# Nanobody variants against a MazG domain protein

The target is NTP pyrophosphohydrolase MazG putative catalytic core domain-containing protein.

Target sequence: MRHYELSIRPFRQVACDKEQALKPLEEAAEIYGAWQELIIHDGMTPDADARRAMLRDYVIDECVETIQAAVNMLAALTIEQGEIDMAIDRMDARNDMRGRF

Starting nanobody, numbered sequentially along the chain: QVQLQESGGGLVQPGGSLRLSCAASGFTSSIQFMHWVRQAPGEGREWVSVIRWKSGQIYYADSVKGRFTIARDNVKNTLYLLMDSLKSDDTAVYYCAARAFSFLTDKHYDHWGQGTQVTVSS

In silico complex, binder last:
């Protein structure tokens, strides 16, 4: 079973406010926009290995930006690492029970 | 509404250089890419270069790689194309284009300038 390891630092300045809470939604929408561009063949750029590589990087970048936004939201809640670990454990248990791992 | 205005075209000798500008107004955060596309008389449109607006990542058509440089000025919302080592087959109308994605409508939108003529003639 493959695990991806991520080390994400929250921003120095975070606040528990509407703007902070909206950021993950904004970044997630950009993942979809990037993915749409990757699979669409009606764009201006010819379909080539370099184009596919650029758009793959775009999707990756937006995924990482979304993770950053979620980490910033967690930091805005003044969370401790142990609370994050317990939330991950609960999520893993639910997904194991549903056969997703 | 996004509006694009190209300038800087003209007549130049082979081997010469030219810099095109594309002034953009009405930009929204939904703009993903800015392109240069050209069209020679009696031919279809040929894609030239793209910049991913947010990151600055760049890609060129093989026919212009090493000779053309795309650049941007985020303060002035201006896209540039620096053309060096121009050849007669670079003669075309050059268009600036912006591609946007709207999550709310689930559609891509292309916005085009009116074009600027580049003529390379010996």

All structures and binding effects described here are computed and await experimental testing.

## 1. Ala97 to Leu

Mutating Ala97 to Leu in CDR3 is predicted to impair binding. Alanine only grazes target Met44, and the leucine variant cannot be placed reliably on the target. There may be too little room for leucine, but the contacts do not establish this.

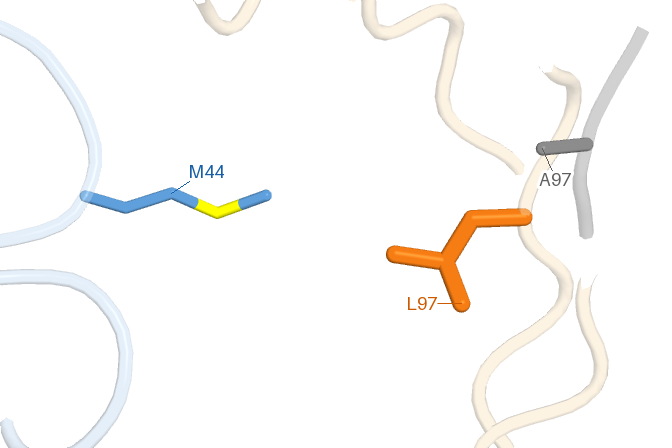
Ala97 to Leu, with the old side chain gray, the new one orange and target Met44 blue. These views use one predicted model apiece and draw its polar contacts as dashes; the text counts only contacts that most of the models share.

## 2. Asp106 to Leu

With Asp106 to Leu in CDR3, predicted affinity rises, and this variant becomes the parent. Aspartate hydrogen-bonds to target Tyr32 and Gln36. Leucine gives up those bonds but still packs against Tyr32 and adds target Ala29, suggesting that this helical patch favors a nonpolar partner. Nearby, binder Phe101 shifts from target Tyr32 toward Ala29 and Glu30, while binder Lys54 loses its salt bridge to Glu30.

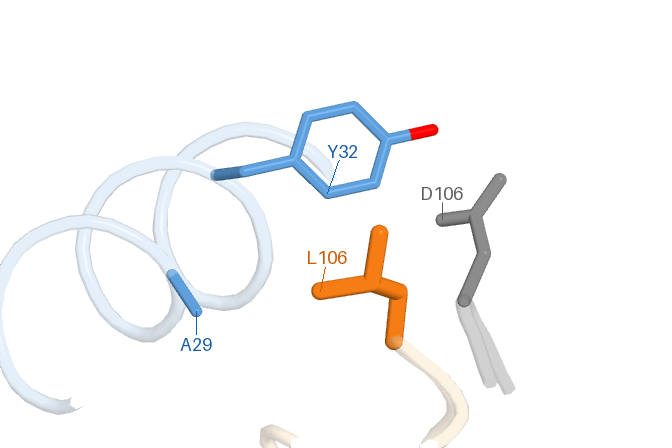
Asp106 to Leu beside target Ala29 and Tyr32, with the old binder superposed on the new pose.

## 3. Arg99 to Lys

Predicted affinity falls with Arg99 to Lys in CDR3. Arginine rests against target Glu37 and forms salt bridges with it and Asp42, whereas lysine scarcely reaches Glu37. Positive charge alone seems insufficient without the reach and hydrogen-bonding geometry of the guanidinium group.

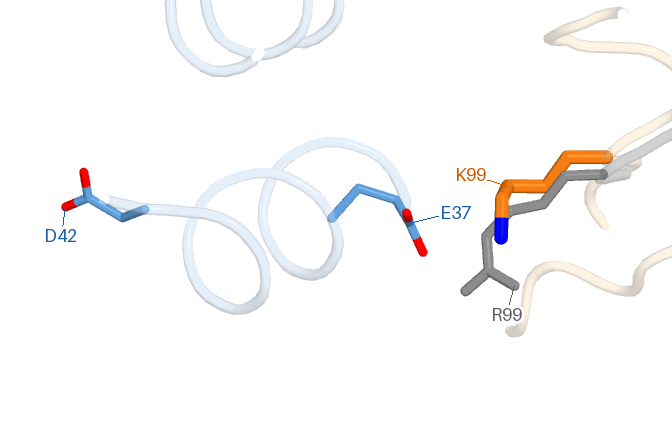
Arg99 to Lys, with target Glu37 and Asp42.

## 4. Phe33 to Leu

The CDR1 mutation Phe33 to Leu is predicted to impair binding. Phenylalanine lies against target Met54, Leu55 and Tyr58, while leucine contacts only Glu37. The aromatic ring probably covers this hydrophobic patch in a way the smaller side chain cannot.

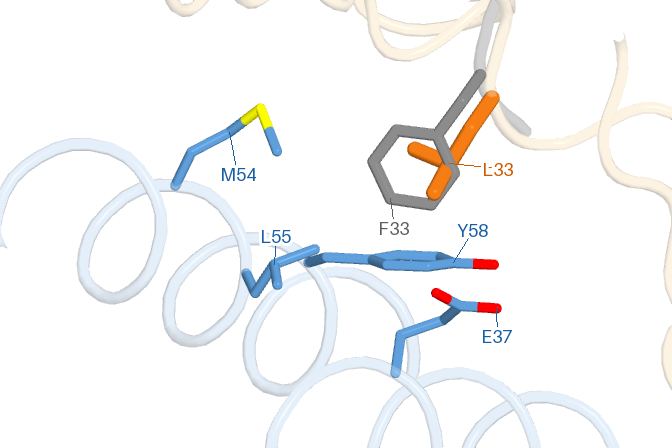
Phe33 to Leu among target Glu37, Met54, Leu55 and Tyr58.

## 5. Arg52 to Met

Changing Arg52 to Met in CDR2 lowers predicted affinity. Methionine preserves the packing against target Met54 and Tyr58 but loses the salt bridge to Asp61. New salt bridges from binder Lys54 to target Glu30 and Glu62 apparently do not compensate.

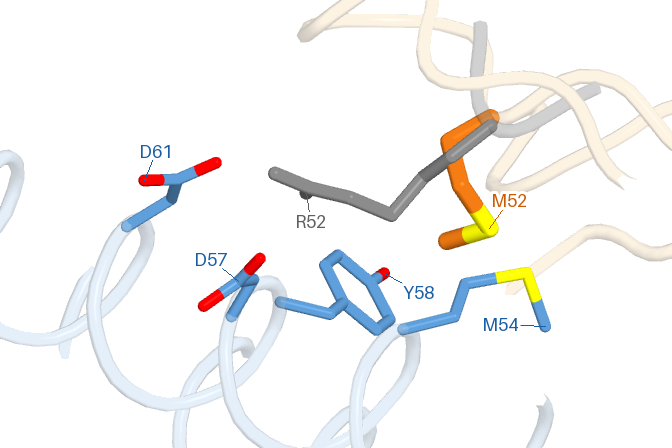
Arg52 to Met, with target Met54, Asp57, Tyr58 and Asp61.

## 6. Gln57 to Arg and Arg99 to Lys

Together, Gln57 to Arg in CDR2 and Arg99 to Lys are predicted to impair binding. Binder Arg57 replaces a hydrogen bond to target Asp57 with salt bridges to Asp57 and Asp61, but leaves Met54. Binder Lys99 again loses the bridges to target Glu37 and Asp42. That mutation is unfavorable alone and may explain the result, leaving the effect of Arg57 unresolved.

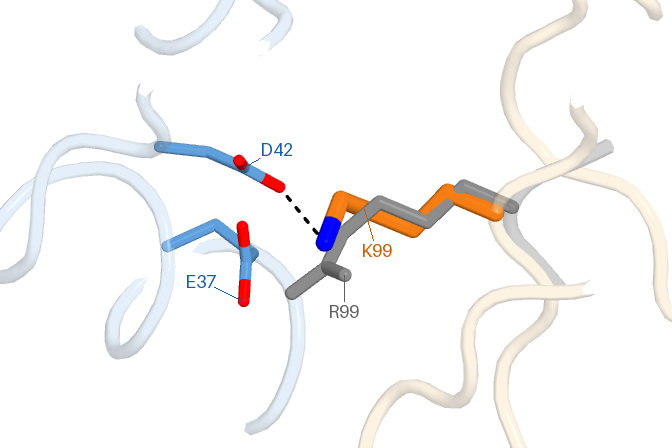
The Arg99 to Lys mutation of this pair, near target Glu37 and Asp42.

## 7. Tyr59 to Leu

Tyr59 to Leu in CDR2 is predicted to improve binding and joins Leu106 in the parent. Tyrosine contacts only target Ala50, whereas leucine also meets Arg51 and Met54. The compact, branched side chain appears to fit this helix face more closely.

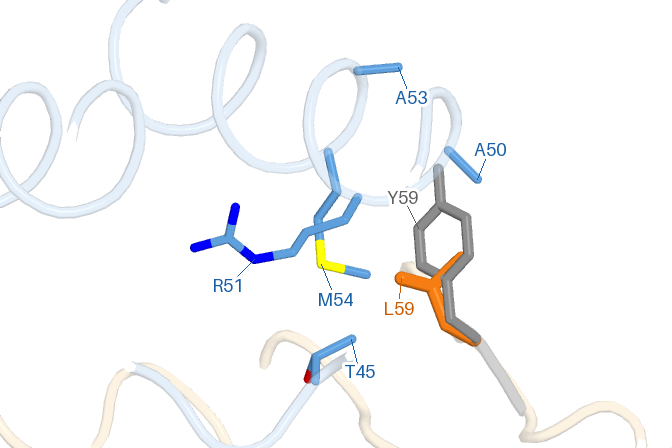
Tyr59 to Leu, with target residues including Ala50, Arg51 and Met54.

## 8. Val50 to Tyr and Arg99 to Leu

Predicted affinity falls sharply when Val50 to Tyr in CDR2 accompanies Arg99 to Leu. Valine only brushes target Thr45 and Met54; tyrosine packs against Arg51 and Met54 and hydrogen-bonds to Arg51. Binder Leu99 still touches target Glu37 but cannot form its salt bridge. The missing charge, crowding by tyrosine, or both could be responsible.

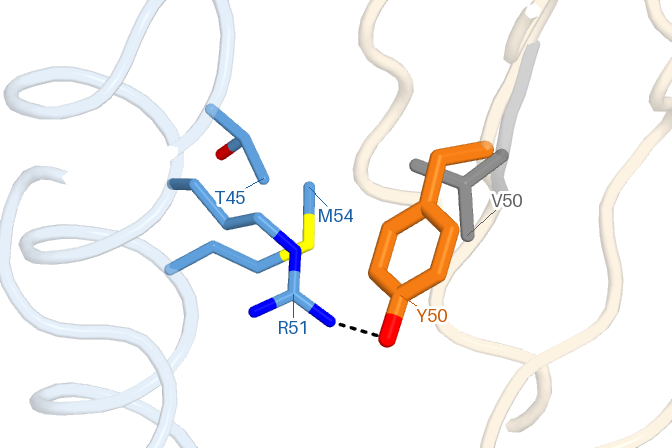
Val50 to Tyr beside target Thr45, Arg51 and Met54.

## 9. Gln32 to Leu

Mutating Gln32 to Leu in CDR1 is predicted to impair binding severely. Glutamine rests on target Tyr58, but the variant yields no dependable binding geometry. A polar side-chain tip may matter here, although there are no reliable new contacts to support that inference.

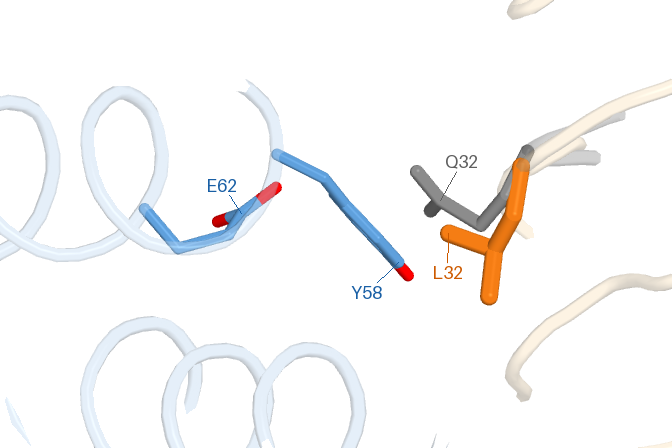
Gln32 to Leu near target Tyr58 and Glu62, with the variant superposed on the parent's pose.

## 10. His108 to Tyr

His108 to Tyr in CDR3 leaves predicted affinity essentially unchanged, and the parent keeps histidine. Both rings pack against target Gly33 and Glu37. Tyrosine trades a hydrogen bond to Glu37 for bonds to the Gly33 backbone and target Tyr58, apparently an even exchange.

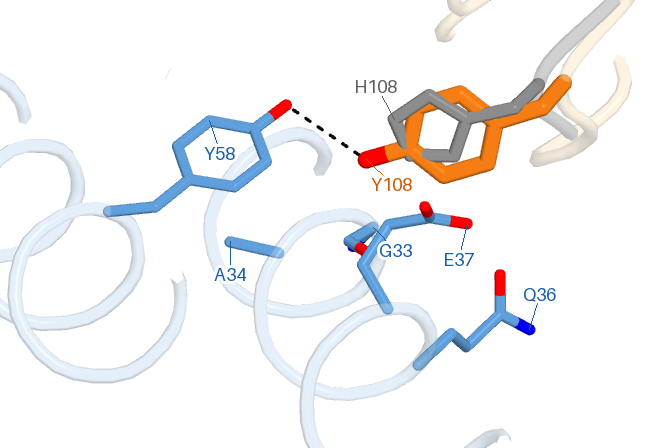
His108 to Tyr, with target residues including Gly33, Glu37 and Tyr58.

## 11. Phe33 to Tyr and Leu59 to Ile

Combining Phe33 to Tyr with Leu59 to Ile lowers predicted affinity. Binder Tyr33 leaves target Met54, Leu55 and Tyr58 to contact and hydrogen-bond with Glu37, while isoleucine keeps leucine's partners. Lost hydrophobic packing at binder position 33 is a plausible cause, but neither mutation is tested alone.

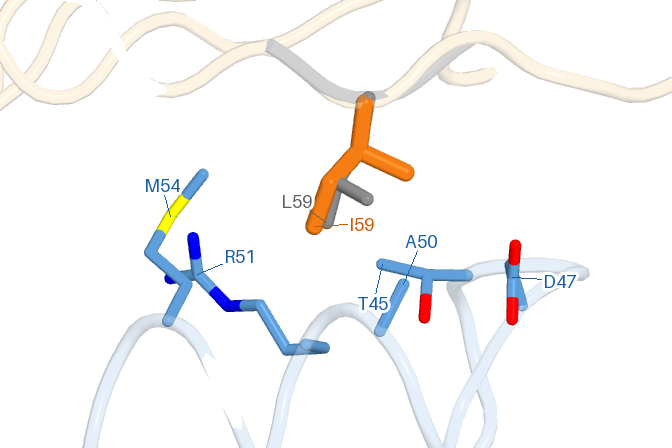
Leu59 to Ile, with target residues including Ala50, Arg51 and Met54.

## 12. Arg52 to Val

With Arg52 to Val, predicted affinity falls steeply. Like methionine, valine retains contact with target Met54 and Tyr58 but forfeits the Asp61 salt bridge. Binder Phe33 and Leu106 also lose target Met54 and Ala29, respectively, so the cost may extend beyond the mutated site.

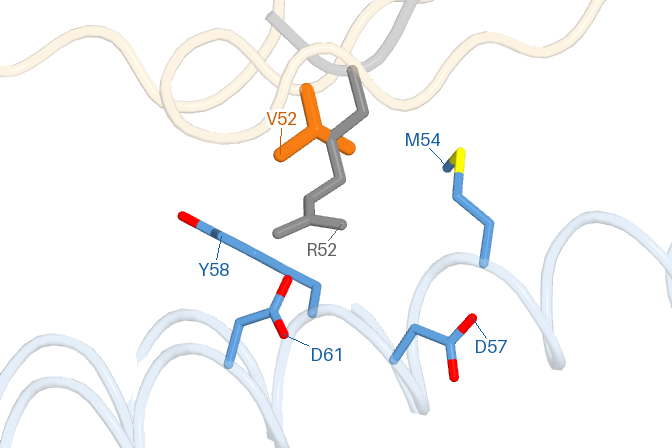
Arg52 to Val, with target Met54, Asp57, Tyr58 and Asp61.

## 13. Arg99 to Ser

Arg99 to Ser is predicted to impair binding greatly. The parent's arginine packs against target Glu37 and pairs with its charge, while the variant's placement is uncertain. Short, neutral serine presumably cannot stand in for these interactions.

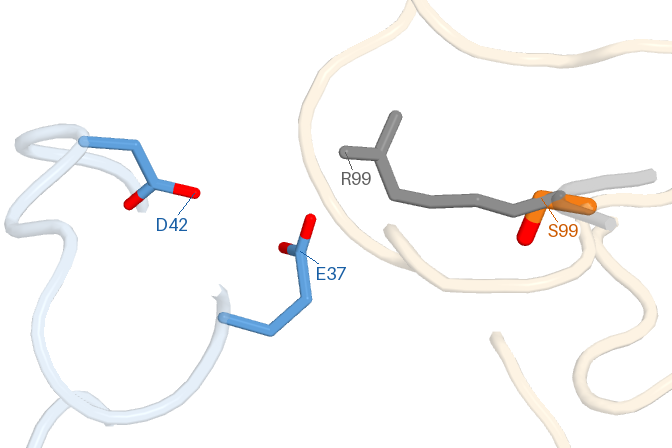
Arg99 to Ser, with target Glu37 and Asp42.

## 14. Val50 to His

A large fall in predicted affinity follows Val50 to His. Valine's light contact with target Thr45 and Met54 disappears, histidine finds no consistent partner, and the nanobody shifts. Binder Phe33 and Arg52 both lose target Met54. This position may need to stay small for its neighbors to seat properly.

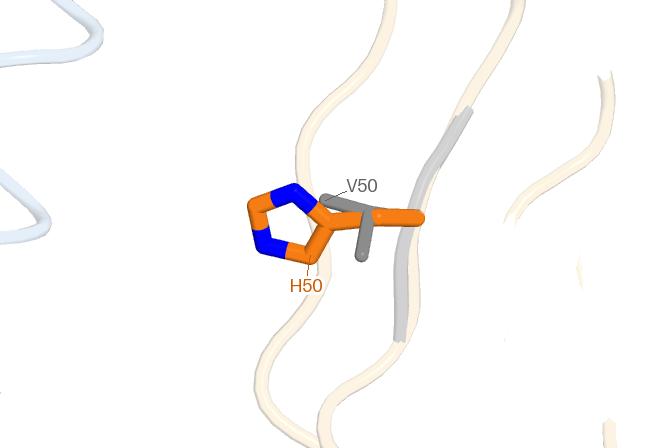
Val50 to His, with the old binder superposed on the new pose and no target residue near enough to draw.

## 15. Arg52 to Ser

Changing Arg52 to Ser strongly reduces predicted affinity. Serine makes no lasting target contact, losing both the Asp61 salt bridge and the packing against Met54 and Tyr58. Binder Gln57 also loses its hydrogen bond to target Asp57. Arginine's length and charge both seem useful here.

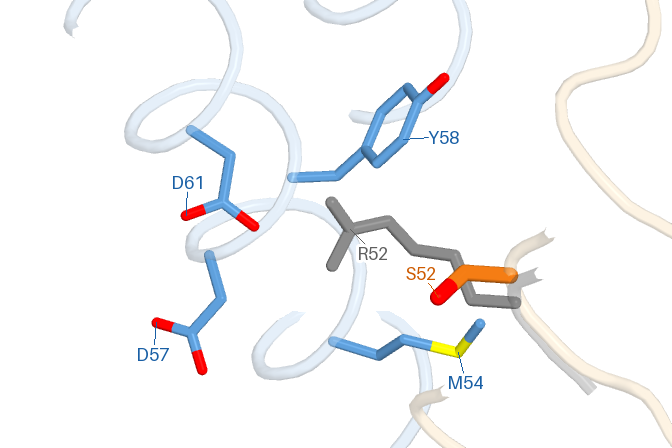
Arg52 to Ser, with target Met54, Asp57, Tyr58 and Asp61.

## 16. Gln57 to Phe

Gln57 to Phe is predicted to impair binding. Phenylalanine extends the packing from target Met54 to Ala53 and Asp57, but cannot donate glutamine's hydrogen bond to Asp57. That carboxylate probably prefers a polar partner. Binder Leu59 also loses contact with target Arg51.

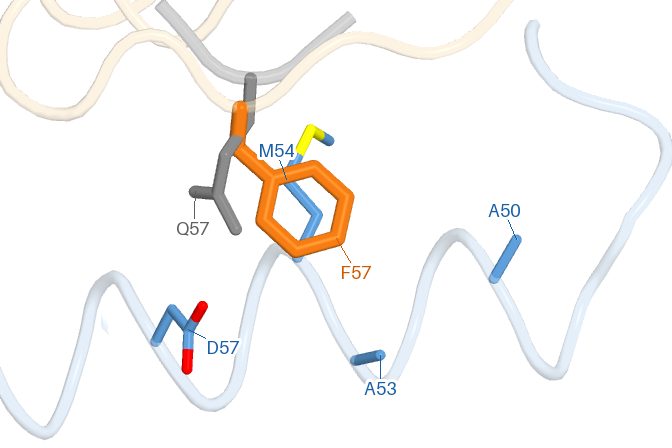
Gln57 to Phe beside target Ala50, Ala53, Met54 and Asp57.

## 17. Gln32 to Lys and Phe103 to Tyr

Predicted affinity rises with Gln32 to Lys in CDR1 and Phe103 to Tyr in CDR3, and both enter the parent. Lysine keeps the contact with target Tyr58 and adds a salt bridge to Glu30. Tyrosine keeps the ring against target Glu26 and adds a hydrogen bond to it. Each supplies a partner for an acidic residue, but their contributions cannot be separated.

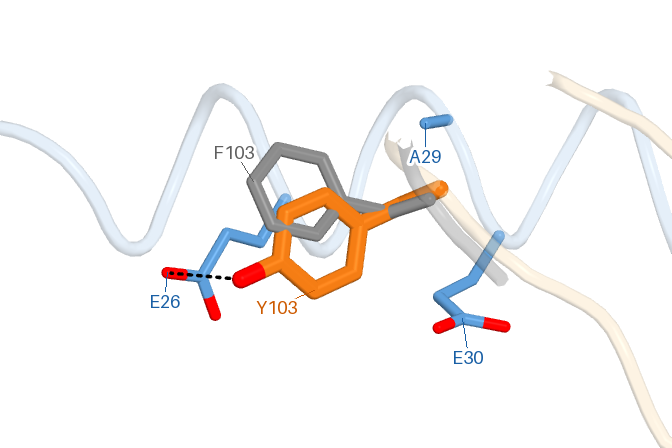
Phe103 to Tyr beside target Glu26, Ala29 and Glu30.

## 18. Arg52 to Ile

Arg52 to Ile is predicted to impair binding severely. Isoleucine maintains contact with target Met54 and Tyr58 but lacks the Asp61 salt bridge, and binder Lys32 and Phe33 lose target Tyr58 and Met54, respectively. Nonpolar packing again appears unable to replace arginine.

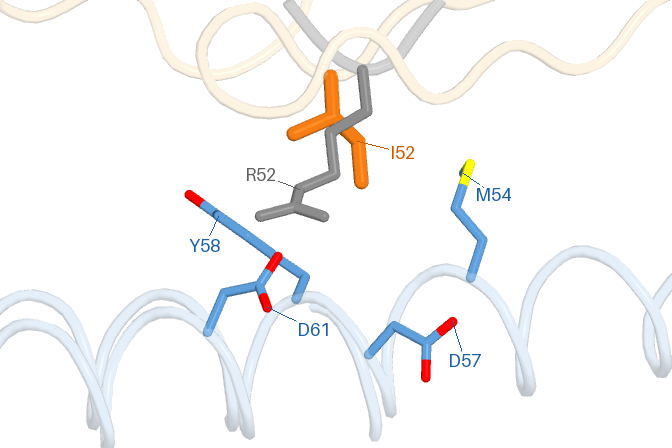
Arg52 to Ile, with target Met54, Asp57, Tyr58 and Asp61.

## The best design and what the predictions favor

Variant 17 is the best overall, carrying Gln32 to Lys, Tyr59 to Leu, Phe103 to Tyr and Asp106 to Leu. It is predicted to bind far better than the starting nanobody, and its interface is modelled with confidence.

Final sequence: QVQLQESGGGLVQPGGSLRLSCAASGFTSSIKFMHWVRQAPGEGREWVSVIRWKSGQILYADSVKGRFTIARDNVKNTLYLLMDSLKSDDTAVYYCAARAFSYLTLKHYDHWGQGTQVTVSS

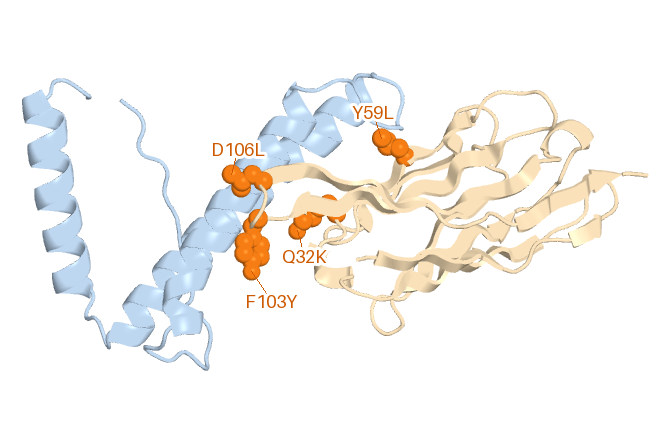
The final complex, with the target pale blue, the binder pale orange and side chains that differ from the start as orange spheres.

The predictions favor a binder that covers the nonpolar patches on the target's helices and pairs with the surrounding acidic residues. Binder Arg52 and Arg99 are central, forming salt bridges with target Asp61 and Glu37, respectively. Binder Gln57 suits target Asp57 as a hydrogen-bond donor. Binder Lys32 and Tyr103, favored as a pair, extend this pattern to target Glu30 and Glu26.

For packing, the models favor binder Phe33 against target Met54, Leu55 and Tyr58, binder Leu59 against target Ala50, Arg51 and Met54, and binder Leu106 against target Ala29 and Tyr32. Binder position 108 accepts histidine or tyrosine.

On the binder, the predictions argue against replacing either arginine, even with lysine at position 99, against enlarging Val50 or Ala97, and against leucine at position 32 or 33 or phenylalanine at position 57. Added hydrophobicity appears to help where it faces a nonpolar patch, and to hurt where it deprives target Glu37, Asp57 or Asp61 of a polar partner.